# Side-chain replacements in a nanobody against a fish SH2 domain protein

The target is an SH2 domain-containing protein from Percomorphaceae, possibly just one domain of it.

Target sequence: MEREGLFIQSIYYGKIGSVVTERLLERFGQDGSFLLRDSETVQGAYCLCVRKAPFVYTYRLSHSTSGWSLQDSGESLRRFEALESLINHYRRVTVTRVGIVPLIAPLNKTQIPDSICEEFLYLEMSSGSSKT

Starting nanobody, numbered sequentially rather than by an antibody scheme: QVQLQESGGGLVQAGGSLRVSCAASGRGSRFVNMAWFRQAPGKEREFLAAMDYQGNTEYGDSVRGRFTISRDYAKNSVDLQLDGLRPEDTAVYYCAASNFVSGFFGNEKDYYWGQGTQVTVSS

Predicted structure:
């Protein structure tokens, strides 16, 4: 992620987990709002998360020497040199490919006070989540 | 706190039926995918059925035609109707949930799991 430009950095939330992601998108987003985060389980992997009520959809991103791809799309073989190019491609596609929810409104970190994001992370840790 | 709670397990005669239910609590959003698994003593966890956000279903080969999955999206719950039960269906039945569009393939640590409900089928 550090290799990506300012747009990607503005929507990349790091290690916030799925519960915090959902609360941020629910509270500060609208339908079509999206963000990027780390995978909770695969080191060096990332997720693209998109709200369309009543769901928050999670897509796996892969990055290799051949580029970025969206693994959970009907185009899992399509590669992009830059992650921003991938995002822009899926924002322009008006015909939904299998499993792709429209990417309409990036959820920029400047819309969210740092104290609120930290509060949500604390609450997630305190309340626990059974993933086993 | 996100929790999945299974119910409806119990003892049933061979050839009988049960309905197991799973309700999610502790979140506002609905799960994209919900599923049922089972685990008998000394065996690996076995996939039974899944239903995605669009109503698409997938069934494990051992239960296709006998078990029927259904969801209530408003209640964020999933049920499994168990028909034609046999003694080899005896197991702990687990509810699972995921927001990954690809469903339940890959790392099981990405999923939410319930604590399970026991189903015992007598001969």

All structures and effects on binding here are a prediction model's estimates, and none has been measured.

## 1. Y53L

The binder's Tyr53, in CDR2, rests against Phe55 and Tyr57 on a strand of the target. With leucine in its place, the variant comes out behind in the prediction. Leu53 reaches the same two residues, but the binder's Arg27 loses its salt bridge to target Glu22, and Ser29 its hydrogen bonds to target Glu26. A flat ring probably fits this aromatic patch better than a branched side chain.

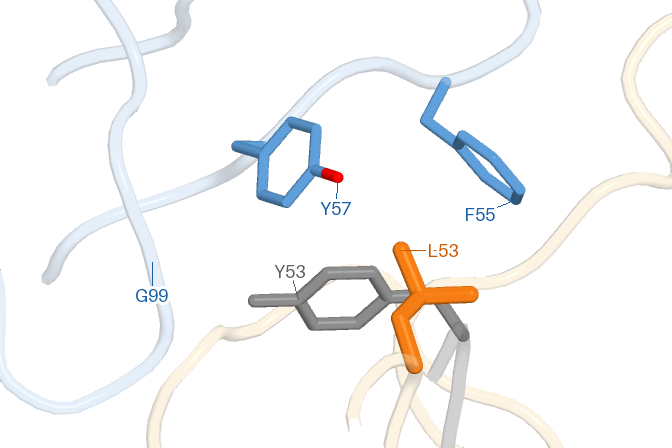
Y53L beside target Phe55, Tyr57 and Gly99, with the old side chain gray, the new one orange and target residues blue. Dashes in these pictures mark polar contacts in a single prediction; some don't hold up in repeat predictions, and the text doesn't count them.

## 2. V32I

Val32, in the binder's CDR1, also lies against the target's Phe55 and Tyr57. The prediction puts the isoleucine variant about level with the parent, which stays. Ile32 keeps both contacts, so the extra carbon seems to fit without adding much. Elsewhere, binder Phe105 gains a backbone hydrogen bond to target Arg60, while Ser29 loses one to target Glu26.

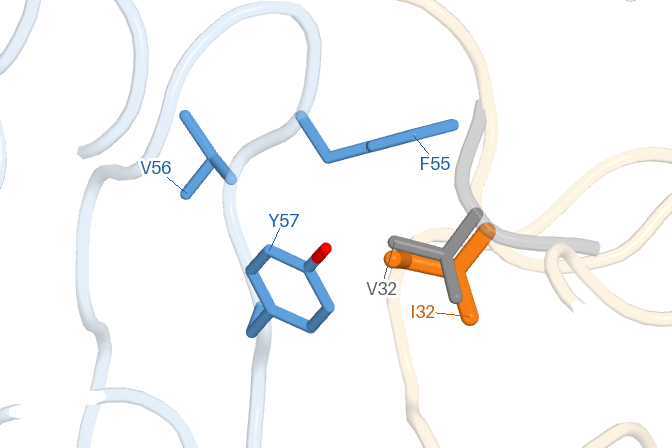
V32I with the target's Phe55, Val56 and Tyr57.

## 3. V32P

The same valine, next to the target's two aromatic rings, now becomes proline. This variant falls behind the parent in the prediction. Pro32 still meets both rings, but the hydrogen bond from binder Asn99 to target Glu22 disappears. Proline restricts the backbone and has no amide hydrogen, which may disturb the neighboring loops in a way that isoleucine does not.

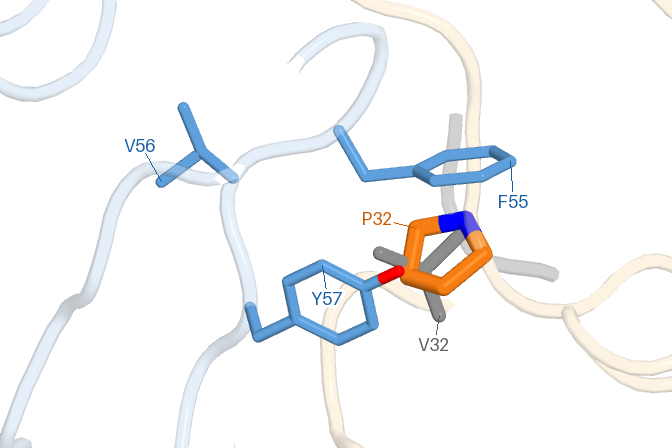
V32P near target residues Phe55, Val56 and Tyr57.

## 4. F105S

Phe105, in the binder's CDR3, only grazes the target's Arg60. Replacing it with serine comes out ahead in the prediction, and this variant becomes the parent. Ser105 has no lasting contact with the target, although binder Gln1 picks up a hydrogen bond to target Arg23. The contacts offer no clear explanation; perhaps the loop settles more easily without a large, underused hydrophobic group.

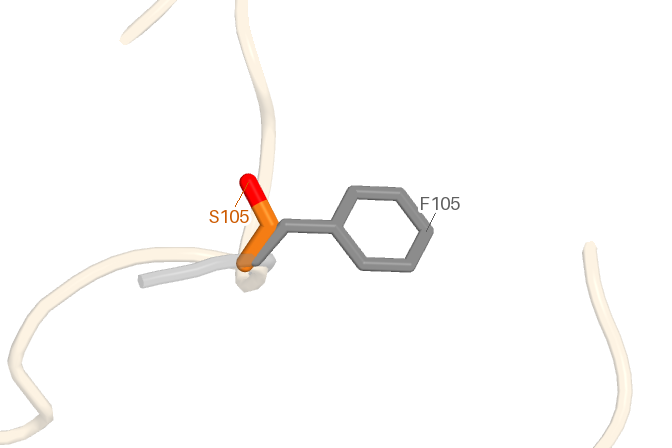
F105S, with no target residue close enough to be drawn.

## 5. G28T

In CDR1, the binder's Gly28 brushes Glu26 on a target helix. Threonine leaves the prediction essentially unchanged, and the replacement is not kept. Thr28 forms a hydrogen bond to Glu26, while the bond between binder Gln1 and target Arg23 goes. The two may cancel, or an exposed hydrogen bond may simply be worth little where water competes for it.

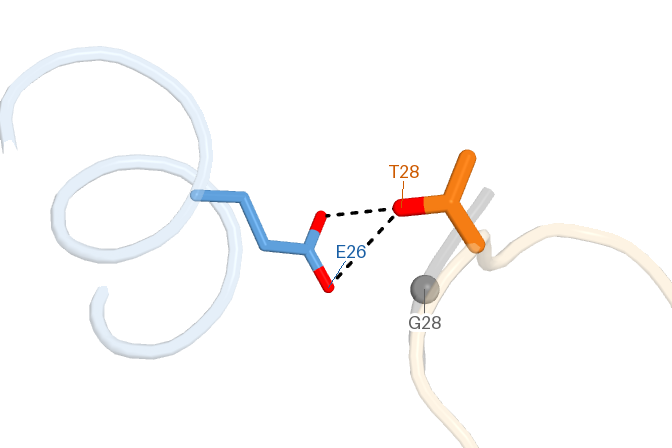
G28T alongside the target's Glu26.

## 6. F100Q

The binder's Phe100, in CDR3, sits against Cys47, Thr58 and Arg60 on the target's strands. With glutamine here, the variant comes out far behind in the prediction. The model cannot place the nanobody reliably, so there are no new contacts to interpret. The ring probably serves as an anchor, covering this surface as a flexible, polar amide cannot.

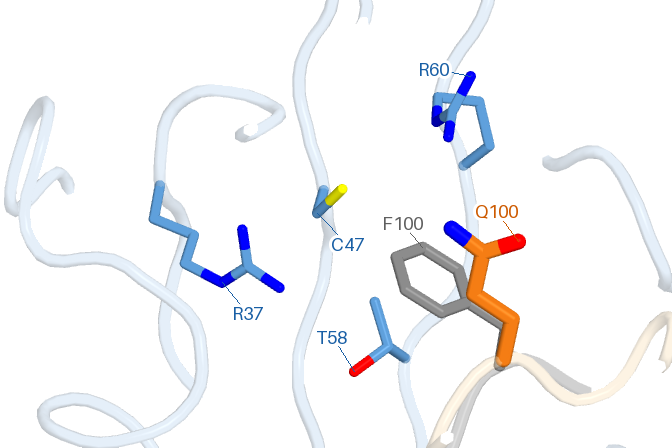
F100Q with target Arg37, Cys47, Thr58 and Arg60.

## 7. N99V

Asn99, in the binder's CDR3, hydrogen-bonds to the target's Glu22 and pairs backbone to backbone with its Thr58. In the prediction, valine lands far behind the parent, and no dependable binding arrangement emerges. A hydrocarbon side chain cannot donate a hydrogen bond to Glu22, which suggests that this position needs a polar group.

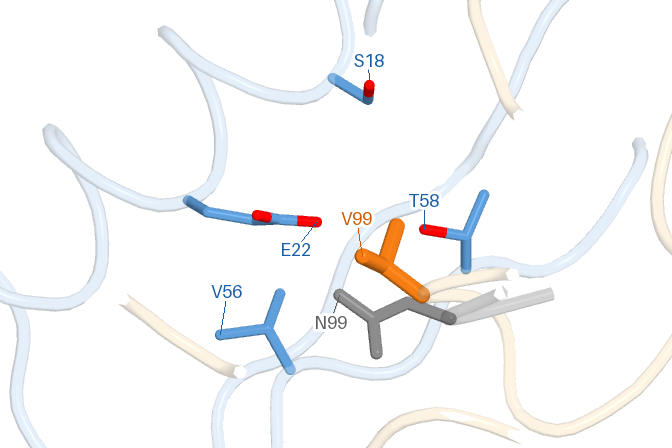
N99V laid onto the parent's pose, with target Ser18, Glu22, Val56 and Thr58.

## 8. G106E

Gly106, further along the binder's CDR3, makes only glancing contact with target Arg60. The glutamate variant finishes far behind in the prediction. Opposite charges might be expected to attract, yet the model finds no trustworthy placement for the binder. The loop may depend on glycine's small size or its access to unusual backbone angles.

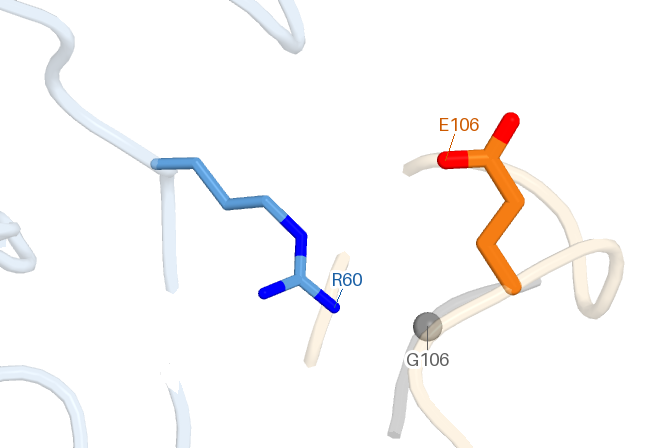
G106E near the target's Arg60.

## 9. S102D

In the current parent, CDR3's Ser102 lightly touches the target's Arg60 and Asp72. Aspartate moves the variant ahead in the prediction, making a new parent that carries both F105S and S102D.

Asp102 forms a salt bridge with Arg60, which apparently outweighs the cost of lying against the like-charged Asp72. Binder Asp110 also gains a backbone hydrogen bond to target Lys131, and Gln1 trades its bond to target Arg23 for contact with Ser127. Binder Tyr112 loses a hydrogen bond to target Ser18.

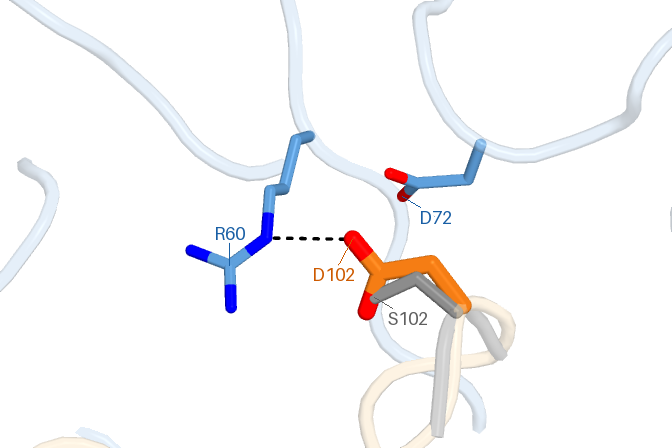
S102D with target residues Arg60 and Asp72.

## 10. Y111F

The binder's Tyr111, late in CDR3, skims the target's Arg60 and Lys131. Phenylalanine comes out about even in the prediction, so the parent keeps its tyrosine. Phe111 retains only the faint contact with Arg60, and binder Lys109 leaves target Thr132. The hydroxyl seems to contribute little.

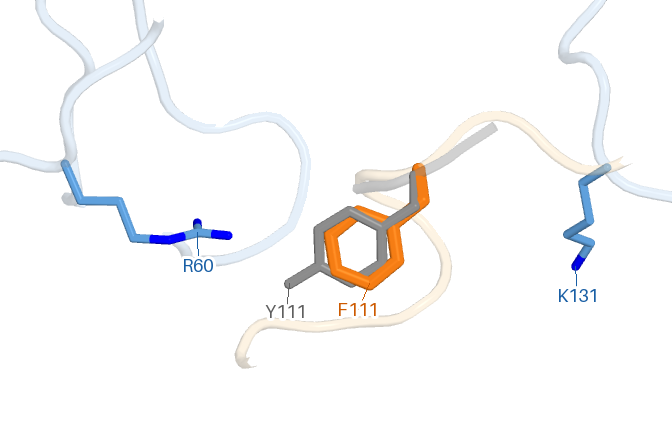
Y111F next to the target's Arg60 and Lys131.

## 11. D102V

Binder Asp102, which forms a salt bridge with target Arg60 and lies against Asp72, is replaced by valine. The prediction puts this variant far behind. Val102 still touches Asp72, but the salt bridge is gone, and contacts around CDR3 rearrange: Val101 leaves target Asp72, and Lys109 takes over from Asn107 at target Thr41. Relieving the repulsion seems poor compensation for losing a partner for Arg60.

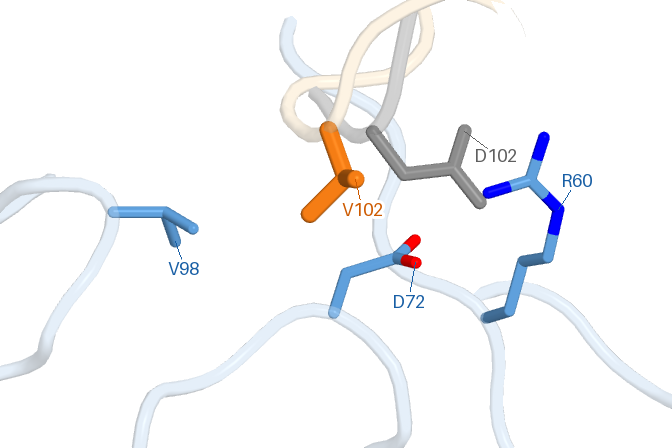
D102V with target Arg60, Asp72 and Val98.

## 12. G106M

Methionine now takes the place of binder Gly106, at the fringe of target Arg60. It comes out far behind the parent in the prediction. Met106 finds no consistent contact with the target, and binder Val101 and Asp102 draw away from target Asp72. With both a charged and a nonpolar side chain faring badly, glycine's role in shaping the loop is the likelier explanation.

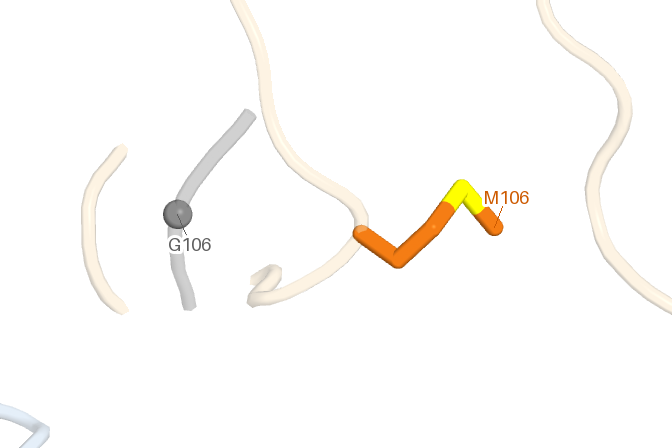
G106M with the old binder laid onto the new pose and no target residue near enough to draw.

## 13. D110Q

The binder's Asp110, in CDR3, forms a salt bridge with target Arg60, touches and hydrogen-bonds to Thr41, and makes a backbone hydrogen bond with Lys131. It also sits near the target's like-charged Glu40. Glutamine drops the variant far behind in the prediction. Gln110 hydrogen-bonds to both Thr41 and Arg60, but the salt bridge and the Lys131 bond are lost. A longer, neutral amide appears to be a weak substitute for the carboxylate.

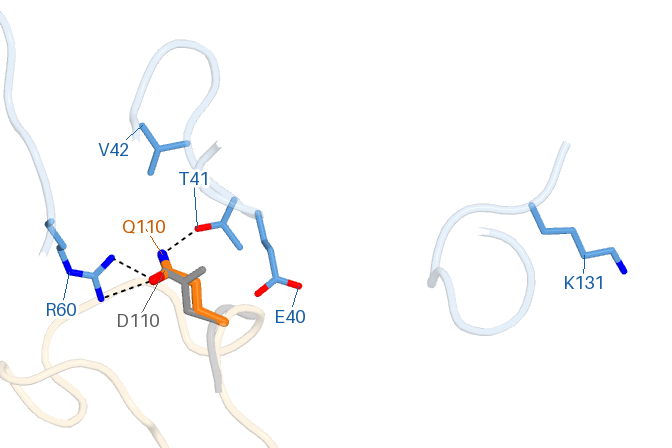
D110Q among the target's Glu40, Thr41, Val42, Arg60 and Lys131.

## 14. F31I

Phe31, in the binder's CDR1, has only marginal contact with target Phe55. With isoleucine, the design comes out far behind in the prediction. Ile31 touches Phe55 just as lightly, so the direct contact does not explain the result. However, binder Tyr112 loses its hold on target Val19 and Glu22, hinting that Phe31 supports the binding loops from within the nanobody.

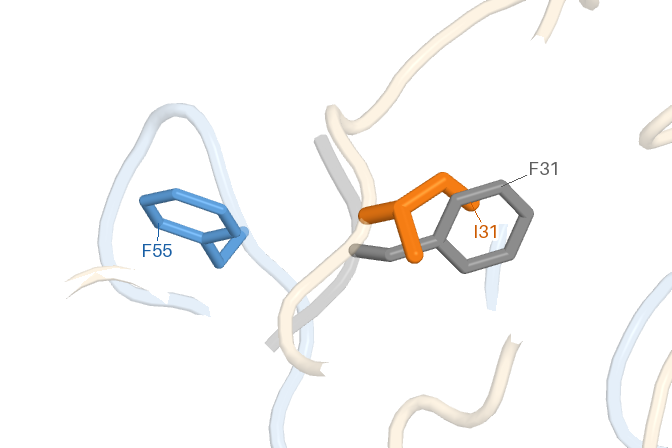
F31I beside the target's Phe55.

## 15. Y112A

At the end of CDR3, binder Tyr112 nestles against the target's Val19 and Lys131 and hydrogen-bonds to Glu22. Trimming it to alanine leaves the variant far behind in the prediction. Ala112 makes no sustained contact, and the nanobody changes position, losing the hydrogen bonds from Ser29 to target Glu26 and from Arg30 to target Pro54. The tyrosine probably braces the binder against the helix, though this replacement cannot separate the ring's contribution from the hydroxyl's.

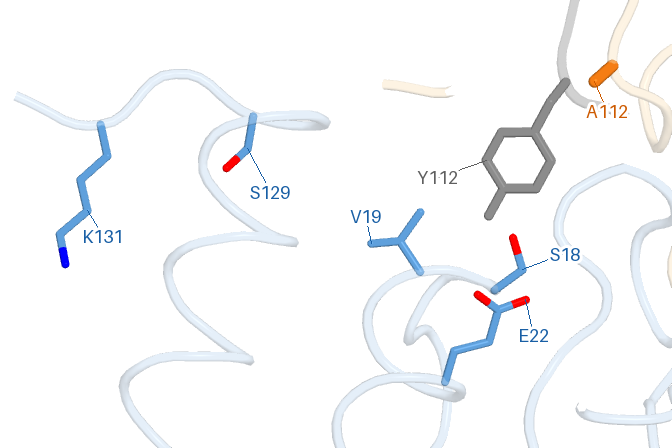
Y112A with target Ser18, Val19, Glu22, Ser129 and Lys131.

## 16. Y53F

Binder Tyr53, against the target's Phe55 and Tyr57, becomes phenylalanine. Variant and parent come out roughly level in the prediction, and the replacement is not carried forward. Phe53 preserves both contacts; further off, binder Tyr111 gains a hydrogen bond to target Arg60 and Lys109 leaves target Thr132. Taken with Y53L, this suggests that the ring matters and the hydroxyl is dispensable.

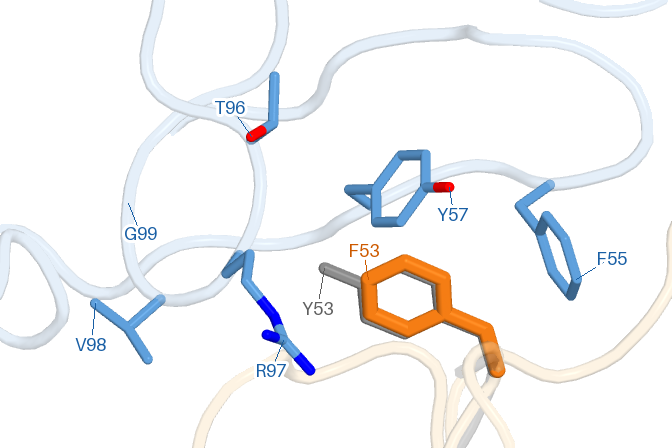
Y53F with the target's Phe55, Tyr57 and Thr96 through Gly99.

## 17. N99L

Leucine replaces binder Asn99, which bonds to target Glu22 through its side chain and Thr58 through its backbone. The result is far behind the parent in the prediction. Leu99 keeps the backbone bond but loses the one to Glu22, and the nanobody sits differently, giving up contacts with target Thr41, Ser127 and Thr132. Leucine resembles asparagine in shape, so the missing polar amide is the likely cause, as with valine.

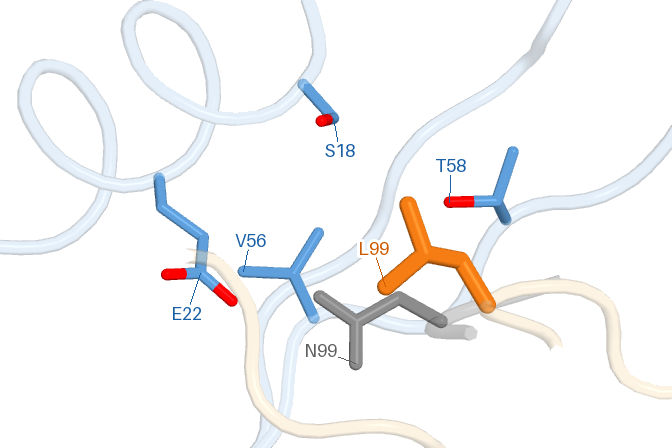
N99L near target Ser18, Glu22, Val56 and Thr58.

## 18. D102L

The binder's Asp102, paired with target Arg60 and adjacent to Asp72, is changed to leucine. This variant comes out far behind in the prediction. Leu102 touches Asp72 but forms no salt bridge, and CDR3's contacts rearrange much as they do with valine. Hydrophobic side chains of either size seem ill suited to a spot between two charged residues.

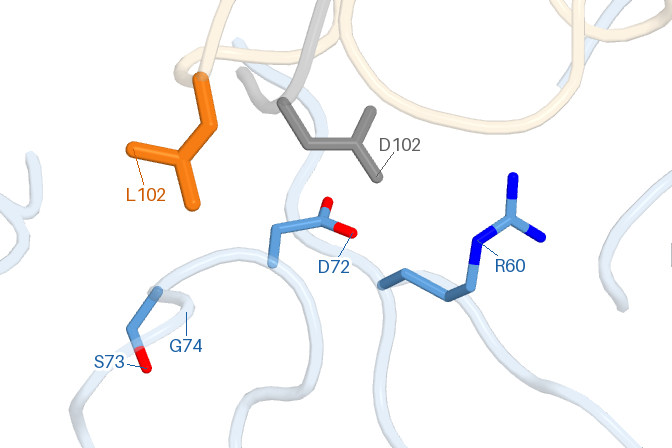
D102L with the target's Arg60, Asp72, Ser73 and Gly74.

## What the predictions favor

The best design carries F105S and S102D. It comes out far ahead of the starting nanobody in the prediction, with a confidently modelled interface.

Final sequence: QVQLQESGGGLVQAGGSLRVSCAASGRGSRFVNMAWFRQAPGKEREFLAAMDYQGNTEYGDSVRGRFTISRDYAKNSVDLQLDGLRPEDTAVYYCAASNFVDGFSGNEKDYYWGQGTQVTVSS

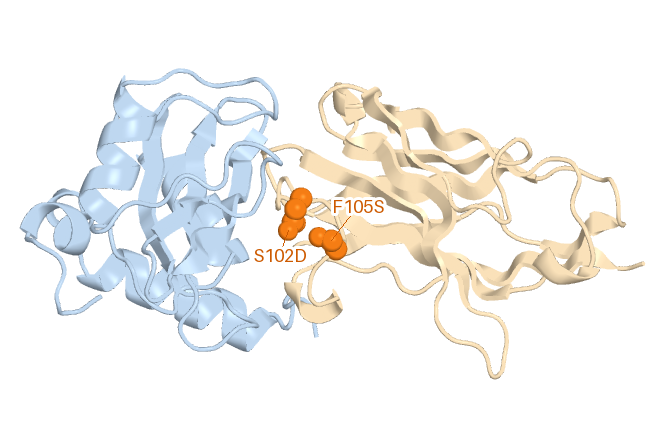
The final complex, with the target pale blue, the binder pale orange and the side chains that differ from the start as orange spheres.

CDR3 carries much of the modelled interface, with Asn99 and Val101 pairing their backbones with the target's Thr58. The predictions favor a hydrogen-bond donor at binder position 99 for target Glu22, phenylalanine at 100 over target Cys47, Thr58 and Arg60, and tyrosine at 112 against the target helix. Around the target's Arg60 they favor aspartates at binder positions 102 and 110, even with acidic target residues nearby.

The target's Phe55 and Tyr57 are best met by an aromatic ring at binder position 53 and valine or isoleucine at 32. Binder Phe31 and Gly106 are worth preserving despite their scant target contact, while serine is preferred to phenylalanine at 105.

In the binder, the predictions argue against hydrophobic side chains at 99 or 102, a neutral amide at 110, proline at 32, a side chain at 106, and removing the rings at 31, 53, 100 or 112.